# An antibody interface with a Gemella glutaredoxin domain-containing protein

The starting design was an antibody Fv set against a largely helical face of a glutaredoxin domain-containing protein from Gemella. No variant was made or assayed; all structures and binding effects were computed. Numbering is sequential along each chain.

Target: MEYILYFAETCPDTAPFKEKLAELGITYKEVEVMSSLKNFKEFLFVRDTYTQFEGIRGNMKIGIPCLVISESECILELSELTKLK

Starting design: VH: EVQLVQSGAEVKKPGSSVKVSCKASGGILRLMDISWVRQAPGQGLEWMGGIIIIIDTANYAQKFQGRVTITADESTSTAYMELSSLRSEDTAVYYCARLADGAVYFASWGQGTLVTVSS VL: NFMLTQPHSVSESPGKTVTISCTRSSGDISKLYTYWYQQRPGSAPTTVIYRHTNRPSGVPDRFSGSIDSSSNSASLTISGLKTEDEADYYCQSSHLLTKSLVFGGGTKLTVL

Folding the sequences together gives this model.
Amino acid sequence: MEYILYFAETCPDTAPFKEKLAELGITYKEVEVMSSLKNFKEFLFVRDTYTQFEGIRGNMKIGIPCLVISESECILELSELTKLK
Amino acid sequence: EVQLVQSGAEVKKPGSSVKVSCKASGGILRLMDISWVRQAPGQGLEWMGGIIIIIDTANYAQKFQGRVTITADESTSTAYMELSSLRSEDTAVYYCARLADGAVYFASWGQGTLVTVSS
Amino acid sequence: NFMLTQPHSVSESPGKTVTISCTRSSGDISKLYTYWYQQRPGSAPTTVIYRHTNRPSGVPDRFSGSIDSSSNSASLTISGLKTEDEADYYCQSSHLLTKSLVFGGGTKLTVL
């Protein structure tokens, strides 16, 4: 499946995340979550589906950048991207 | 508290269509995500599809793609499910249900609508 | 697409404990939420467990949910069984890629 990056241009973590993905040669579909309500609702479905967001929901955090890599796997931390080879 | 009230039971001939209504009260329909779930006699629950009303976007289970249409009318606070090309296997109770805020599960259910397809 | 597989039926005596399993065919269940519904005859389903382990208000604490990563399964456990617990039970999860919802096949609980 194609990887999907959920991000916002205004999020300070976006640039380092994208730079690391480019360094690793990883391609992905971009979804800018603030650009439309459709993109935001798509991200909320992700945010409500993965258990990794448990510490984020209800804590005034968005949970981006978020790279969805499979049915059950997403990556929220820059340091975890190196596991993609 | 959101309540969902569905239209009454229907008897249909094979090859026809049925349109079931789901009227919401105690909340603003535009802000809801409504799904339709059916249950054949003695069988389990089967998700048919849902609509994100604020963006007017419906998603359908692959089994029903091309036969089901889910819509909403905000002015009457009513969601609809239309199933076409009916067969006897479509005999079931059809439920509307509202997705909970912040989770992907059903917080509110309609009472169900029996649709019987018989020749 | 994935499937959620439940036993067709389970039975147990009042006062005892029953566990209903829900095995996910693909995707790591520890990373994807599971929900549980109770459906009494002639009624719409009601939620008894959300997000693997949480009980909605009004659901007795003798209902509990758990997951087991090694078998890729969720479980609904009902302790201190009462005759009113006799119902059908469904697990449910979501499919991210198709933005769809998937139910297990359902389990009929009989309280003898």

The heavy chain covered target L37, K38, K41, F45 and D48, with heavy-chain D33 forming a salt bridge to K41. The light chain placed CDR-L3 over target F45, V46 and Y50, while CDR-L1 reached target T51, E54, R57 and the stretch from E71 to E73.

## The CDR3 loops around target F45 and D48

Round 1 substituted S to L at position 94 of the light chain, in CDR-L3, and was predicted to be very harmful. Serine had hydrogen-bonded to target T49 and rested against F45. Leucine cannot form that bond, although no reliable pose emerged to confirm this explanation.

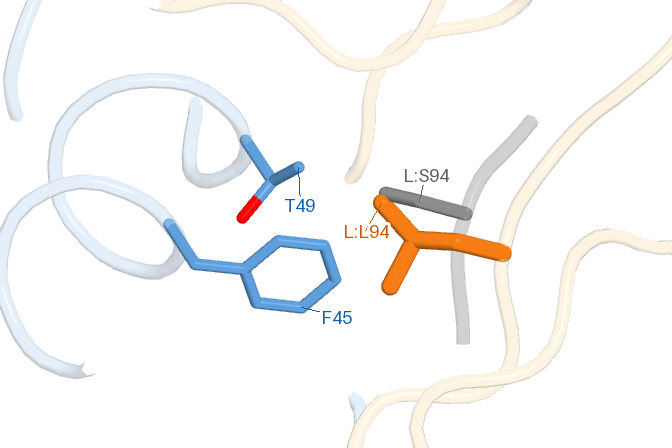
Light-chain S to L at position 94, with the old side chain gray, the new one orange, and target F45 and T49 blue. Throughout, dashed lines are the polar contacts of just the one model drawn; the text follows the consensus of the predictions, so the two can differ.

In round 2, L to V at light-chain position 96 outperformed the start in silico and became the running best. Leucine had touched target F45, V46 and Y50; valine touched F45, T49 and Y50. Light-chain H95 also gained contact with target E71, suggesting that the smaller hydrophobe let the loop settle closer.

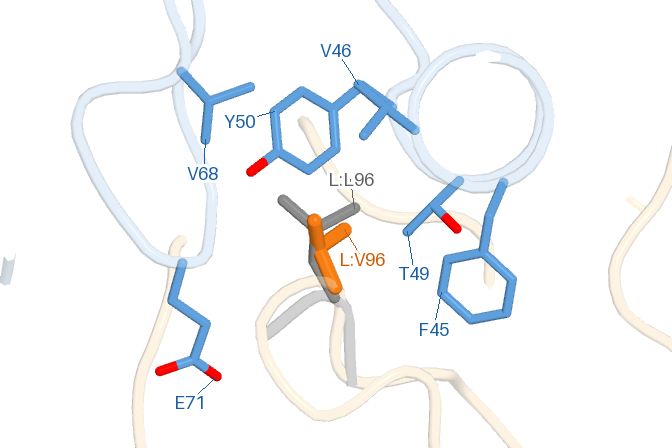
Light-chain L to V at position 96, with target F45, V46, T49, Y50 and E71.

Round 3, G to H at heavy-chain position 102 in CDR-H3, was predicted to destabilize the complex severely. Glycine had only grazed target D48, and the variant could not be placed reliably. The ring may have crowded the loop or restricted its backbone.

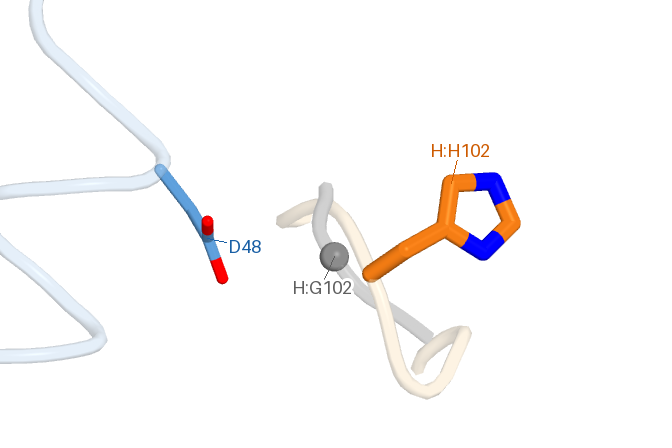
Heavy-chain G to H at position 102, beside target D48.

S to Y at light-chain position 94, in round 4, was expected to enhance affinity and was carried forward. Tyrosine gave up the hydrogen bond to target T49 but stayed against F45, which heavy-chain I52 and L99 now also touched. Heavy-chain V104 gained a backbone hydrogen bond to target D48. Fuller burial of the F45 ring plausibly contributed.

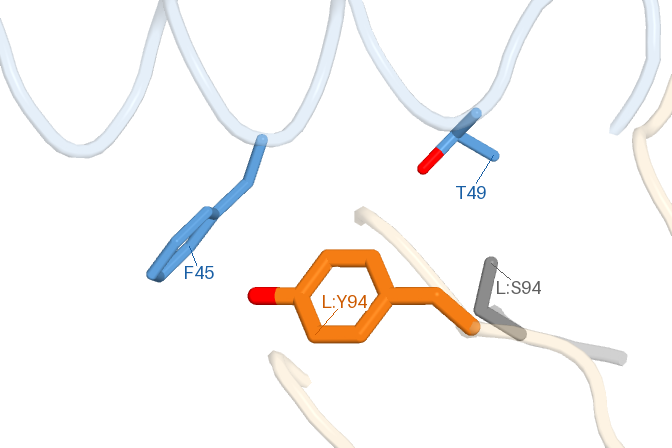
Light-chain S to Y at position 94, with target F45 and T49.

## The heavy-chain loops along target K41 to T49

Round 5 introduced G to D at heavy-chain position 102, which underperformed the running best in silico. Glycine had brushed target L44 and D48, whereas aspartate held no lasting contact, and the heavy-chain contacts gained in round 4 disappeared. Repulsion from D48 or lost flexibility could have been responsible.

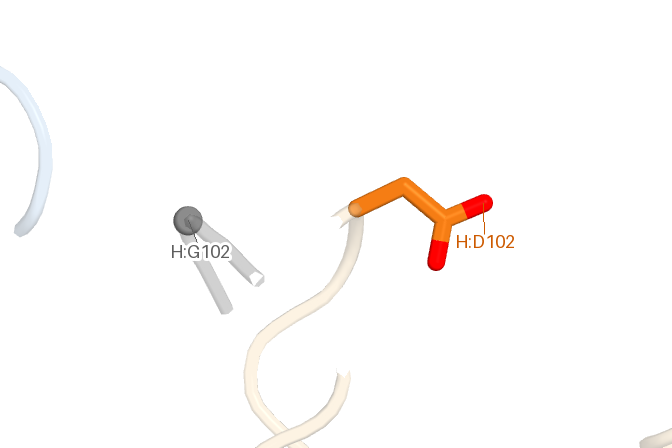
Heavy-chain G to D at position 102, with the old binder overlaid on the new pose and no target residue near enough to draw.

In round 6, V to H at heavy-chain position 104, also in CDR-H3, was predicted to diminish binding sharply. Histidine kept valine's contacts with target F45 and D48 and added T49, but lost the backbone hydrogen bond to D48. Heavy-chain I52 and L99 left F45, perhaps because the larger ring shifted the loops.

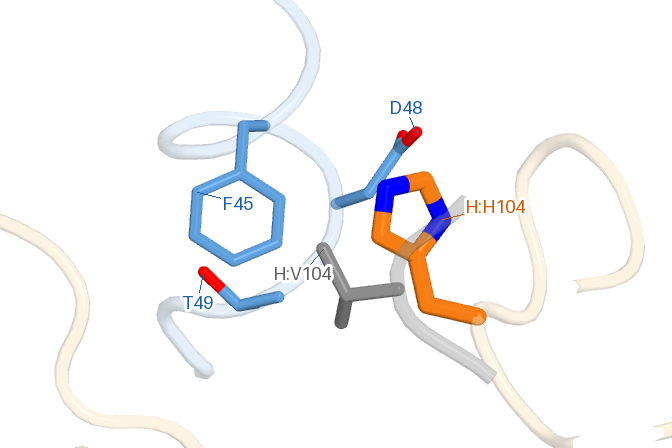
Heavy-chain V to H at position 104, with target F45, D48 and T49.

Round 7, I to E at heavy-chain position 52 in CDR-H2, was expected to reduce affinity. Isoleucine had lain against target K41 and F45; glutamate formed a salt bridge with K41 but left F45. The charge pair apparently did not repay the lost hydrophobic packing.

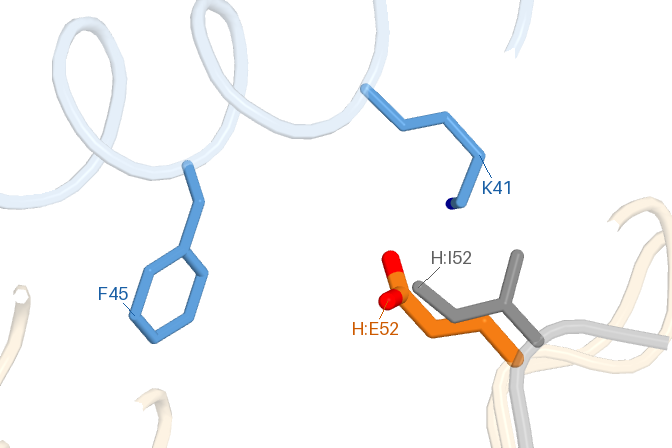
Heavy-chain I to E at position 52, with target K41 and F45.

Y to D at heavy-chain position 105 in CDR-H3 was predicted to be harmful in round 8. Tyrosine had scarcely reached target D48, and aspartate made no steady contact. Heavy-chain V104 and light-chain Y35 both lost their hydrogen bonds to D48, suggesting that the ring supported its neighbours or that another acid was unwelcome there.

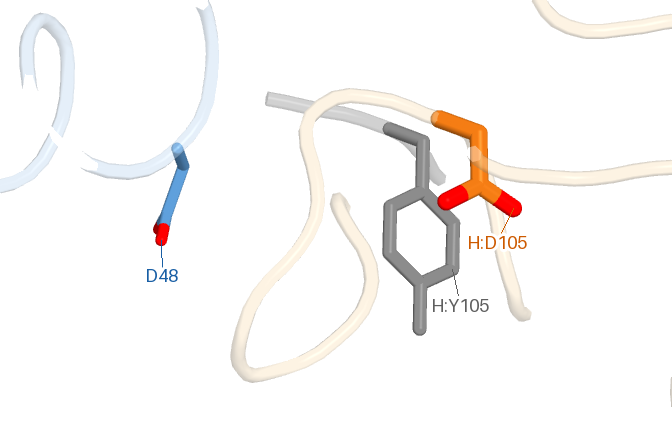
Heavy-chain Y to D at position 105, near target D48.

## The central helix and the light-chain flank

Round 9 paired V to N at heavy-chain position 104 with R to K at light-chain position 51 in CDR-L2, and greatly underperformed in silico. Asparagine only skimmed target F45 and D48, where valine had packed. Lysine lost arginine's salt bridge to D48 yet remained near the positive target R57. Either substitution could have caused the decline.

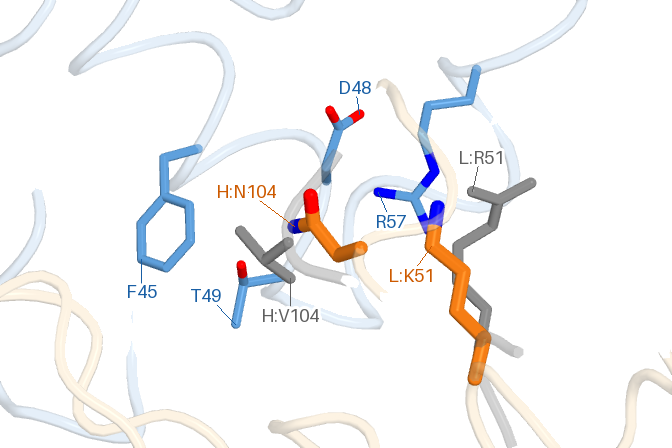
Heavy-chain V to N at position 104 and light-chain R to K at position 51, with target F45, D48, T49 and R57.

Round 10 combined S to K at position 26 and K to E at position 31, both in light-chain CDR-L1, and was predicted to destabilize the complex strongly. Position 26 lost its hydrogen bond to target E71. Position 31 kept its backbone bond to target T51 and gained a hydrogen bond to Q52, but lost its salt bridge to E73. Glutamate probably suited this acidic edge poorly, though the two effects were not separated.

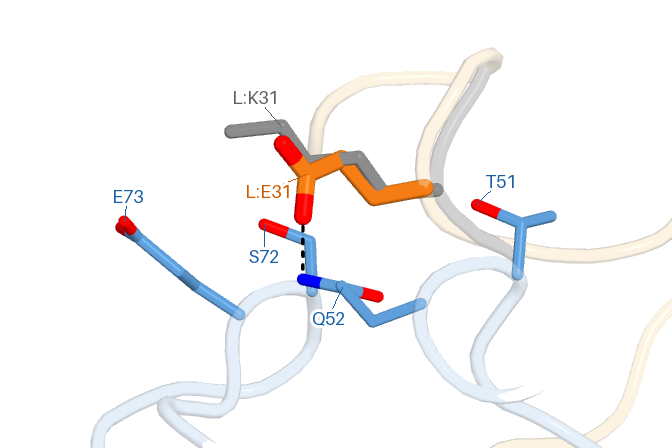
Light-chain K to E at position 31, with target T51, Q52, S72 and E73.

In round 11, V to R at light-chain position 96 was expected to reduce affinity greatly. Valine had nestled among target V46, T49 and Y50, and arginine yielded no dependable pose. A long, charged side chain was probably a poor match for this mostly nonpolar patch.

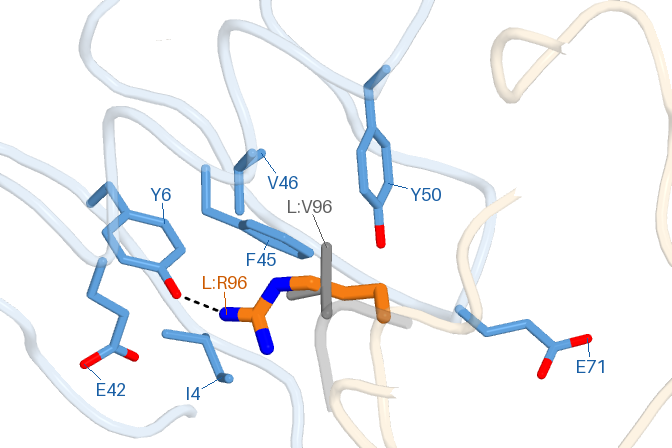
Light-chain V to R at position 96, with target E42, F45, V46, Y50 and E71.

V to L at heavy-chain position 104, in round 12, was predicted to diminish binding. Leucine still met target F45 and D48 but lacked the backbone hydrogen bond, and heavy-chain I52 and L99 again withdrew from F45. Valine's compact shape seemed to matter alongside its hydrophobicity.

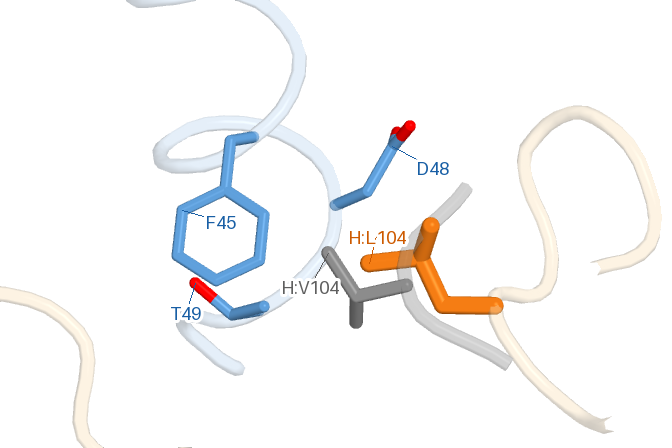
Heavy-chain V to L at position 104, with target F45, D48 and T49.

Round 13, G to I at heavy-chain position 102, was predicted to be very harmful. Like glycine, isoleucine hardly touched target D48, but heavy-chain I52 lost target K41 and F45, and heavy-chain L99 lost F45. The effect appeared indirect, perhaps through a reshaped loop.

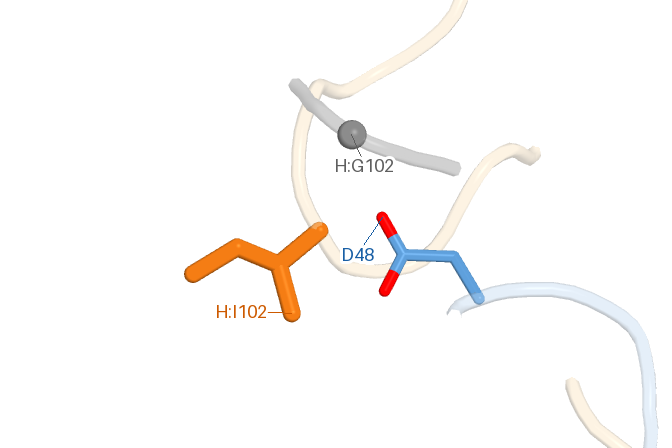
Heavy-chain G to I at position 102 near target D48, with the old binder overlaid on the new pose.

Round 14 made two light-chain substitutions, K to R at position 31 and L to M at position 32, which together were predicted to be harmless but brought no gain and were not kept. Arginine retained the backbone bond to target T51 and touched S72 instead of pairing with E73. Methionine added target T49 to leucine's contacts with Y50, E71 and S72. Gains and losses may have cancelled.

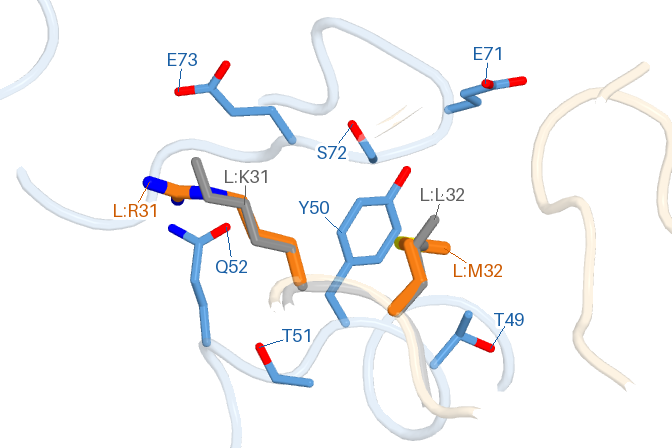
Light-chain K to R at position 31 and L to M at position 32, with target T49 to Q52 and E71 to E73.

In round 15, Y to F at light-chain position 94 underperformed in silico by a wide margin. Phenylalanine kept target F45 and added T49, yet heavy-chain I52 and L99 lost their packing. Only a hydroxyl had been removed, implying a role for that group, although it had shown no hydrogen bond to the target.

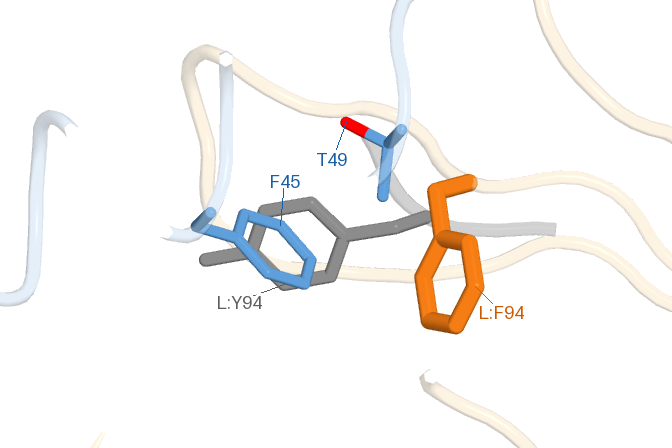
Light-chain Y to F at position 94, with target F45 and T49.

## The rim of the interface

Round 16, H to N at light-chain position 52 in CDR-L2, was predicted to boost binding and became the running best. Both residues merely grazed target T51, so direct contacts did not explain the result. Elsewhere, light-chain Y33 gained a hydrogen bond to the backbone of target E54, and light-chain F2 replaced light-chain L32 against target E71.

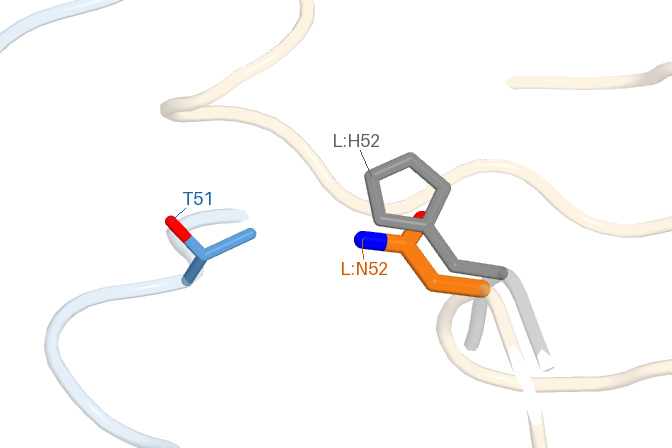
Light-chain H to N at position 52, beside target T51.

Round 17 combined heavy-chain L to F at position 29, in CDR-H1, with heavy-chain G to D at position 102; the pair was predicted to stabilize the complex and was retained. Position 29 had no steady target contact before or after, and aspartate only brushed target D48. Light-chain G27, K31 and Y94 gained contacts with target E71, T51 and T49, respectively, while heavy-chain V104 lost D48. Aspartate alone had underperformed in round 5, so its effect may depend on context, but phenylalanine was never tried separately.

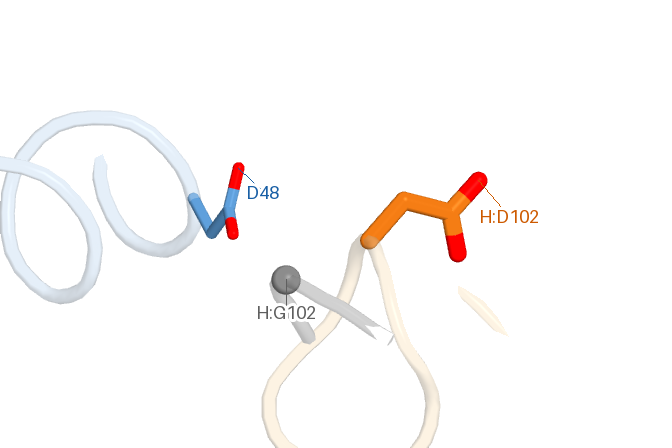
Heavy-chain G to D at position 102 near target D48, with the old binder overlaid on the new pose.

In round 18, A to Y at heavy-chain position 103 in CDR-H3 and K to Y at light-chain position 99 in CDR-L3 were together expected to reduce affinity. Position 103 lost its faint contact with target D48. Light-chain Y99 touched target E42 and F45 and hydrogen-bonded to the E42 backbone, but forfeited lysine's salt bridge to E42. Heavy-chain I52 and L99 also left F45. Neither substitution could be singled out.

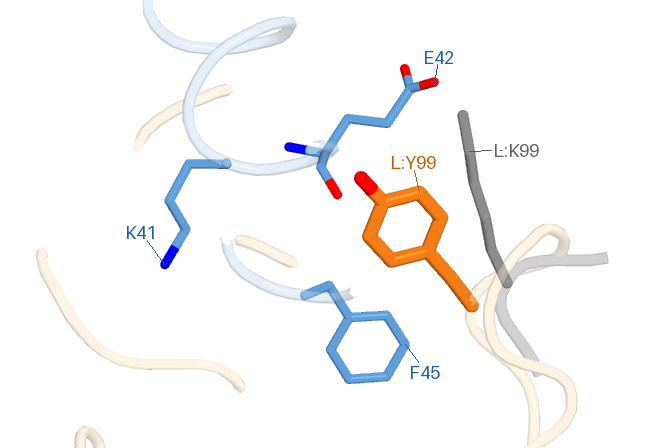
Light-chain K to Y at position 99, with target K41, E42 and F45.

## The interface as a whole

The best design, from round 17, far outperformed the start in silico. It carried light-chain N52, Y94 and V96 and heavy-chain F29 and D102, and its interface was modelled with confidence.

Final design: VH: EVQLVQSGAEVKKPGSSVKVSCKASGGIFRLMDISWVRQAPGQGLEWMGGIIIIIDTANYAQKFQGRVTITADESTSTAYMELSSLRSEDTAVYYCARLADDAVYFASWGQGTLVTVSS VL: NFMLTQPHSVSESPGKTVTISCTRSSGDISKLYTYWYQQRPGSAPTTVIYRNTNRPSGVPDRFSGSIDSSSNSASLTISGLKTEDEADYYCQSYHVLTKSLVFGGGTKLTVL

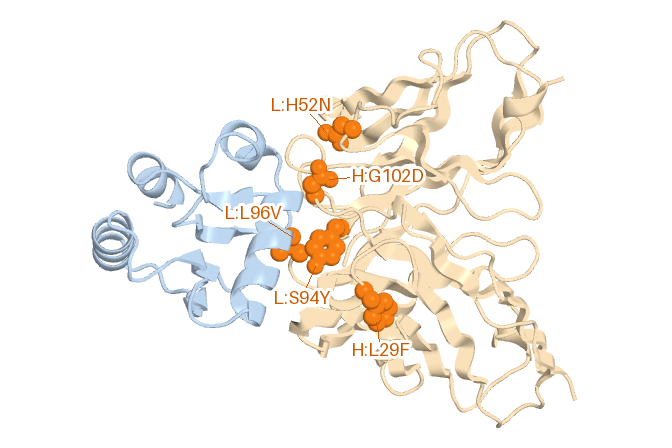
The final complex, with the target pale blue, the binder pale orange and side chains that differ from the start as orange spheres.

The predictions favored a binder that enclosed target F45 with heavy-chain I52, L99 and V104 and light-chain Y94. They preferred tyrosine at light-chain position 94, isoleucine over glutamate at heavy-chain position 52, and compact valines at heavy-chain position 104 and light-chain position 96, the latter facing target V46 and Y50. Around this core, the favored design paired heavy-chain D33 with target K41, and light-chain R24, K31 and K99 with target E71, E73 and E42, respectively.

The predictions disfavored leucine or phenylalanine at light-chain position 94, arginine at light-chain position 96, and larger or polar residues at heavy-chain position 104. They also argued against aspartate at heavy-chain position 105 and histidine or isoleucine at heavy-chain position 102, where aspartate was favored only alongside heavy-chain F29 and light-chain N52. New contacts did not improve predicted binding when they came at the expense of the packing around target F45.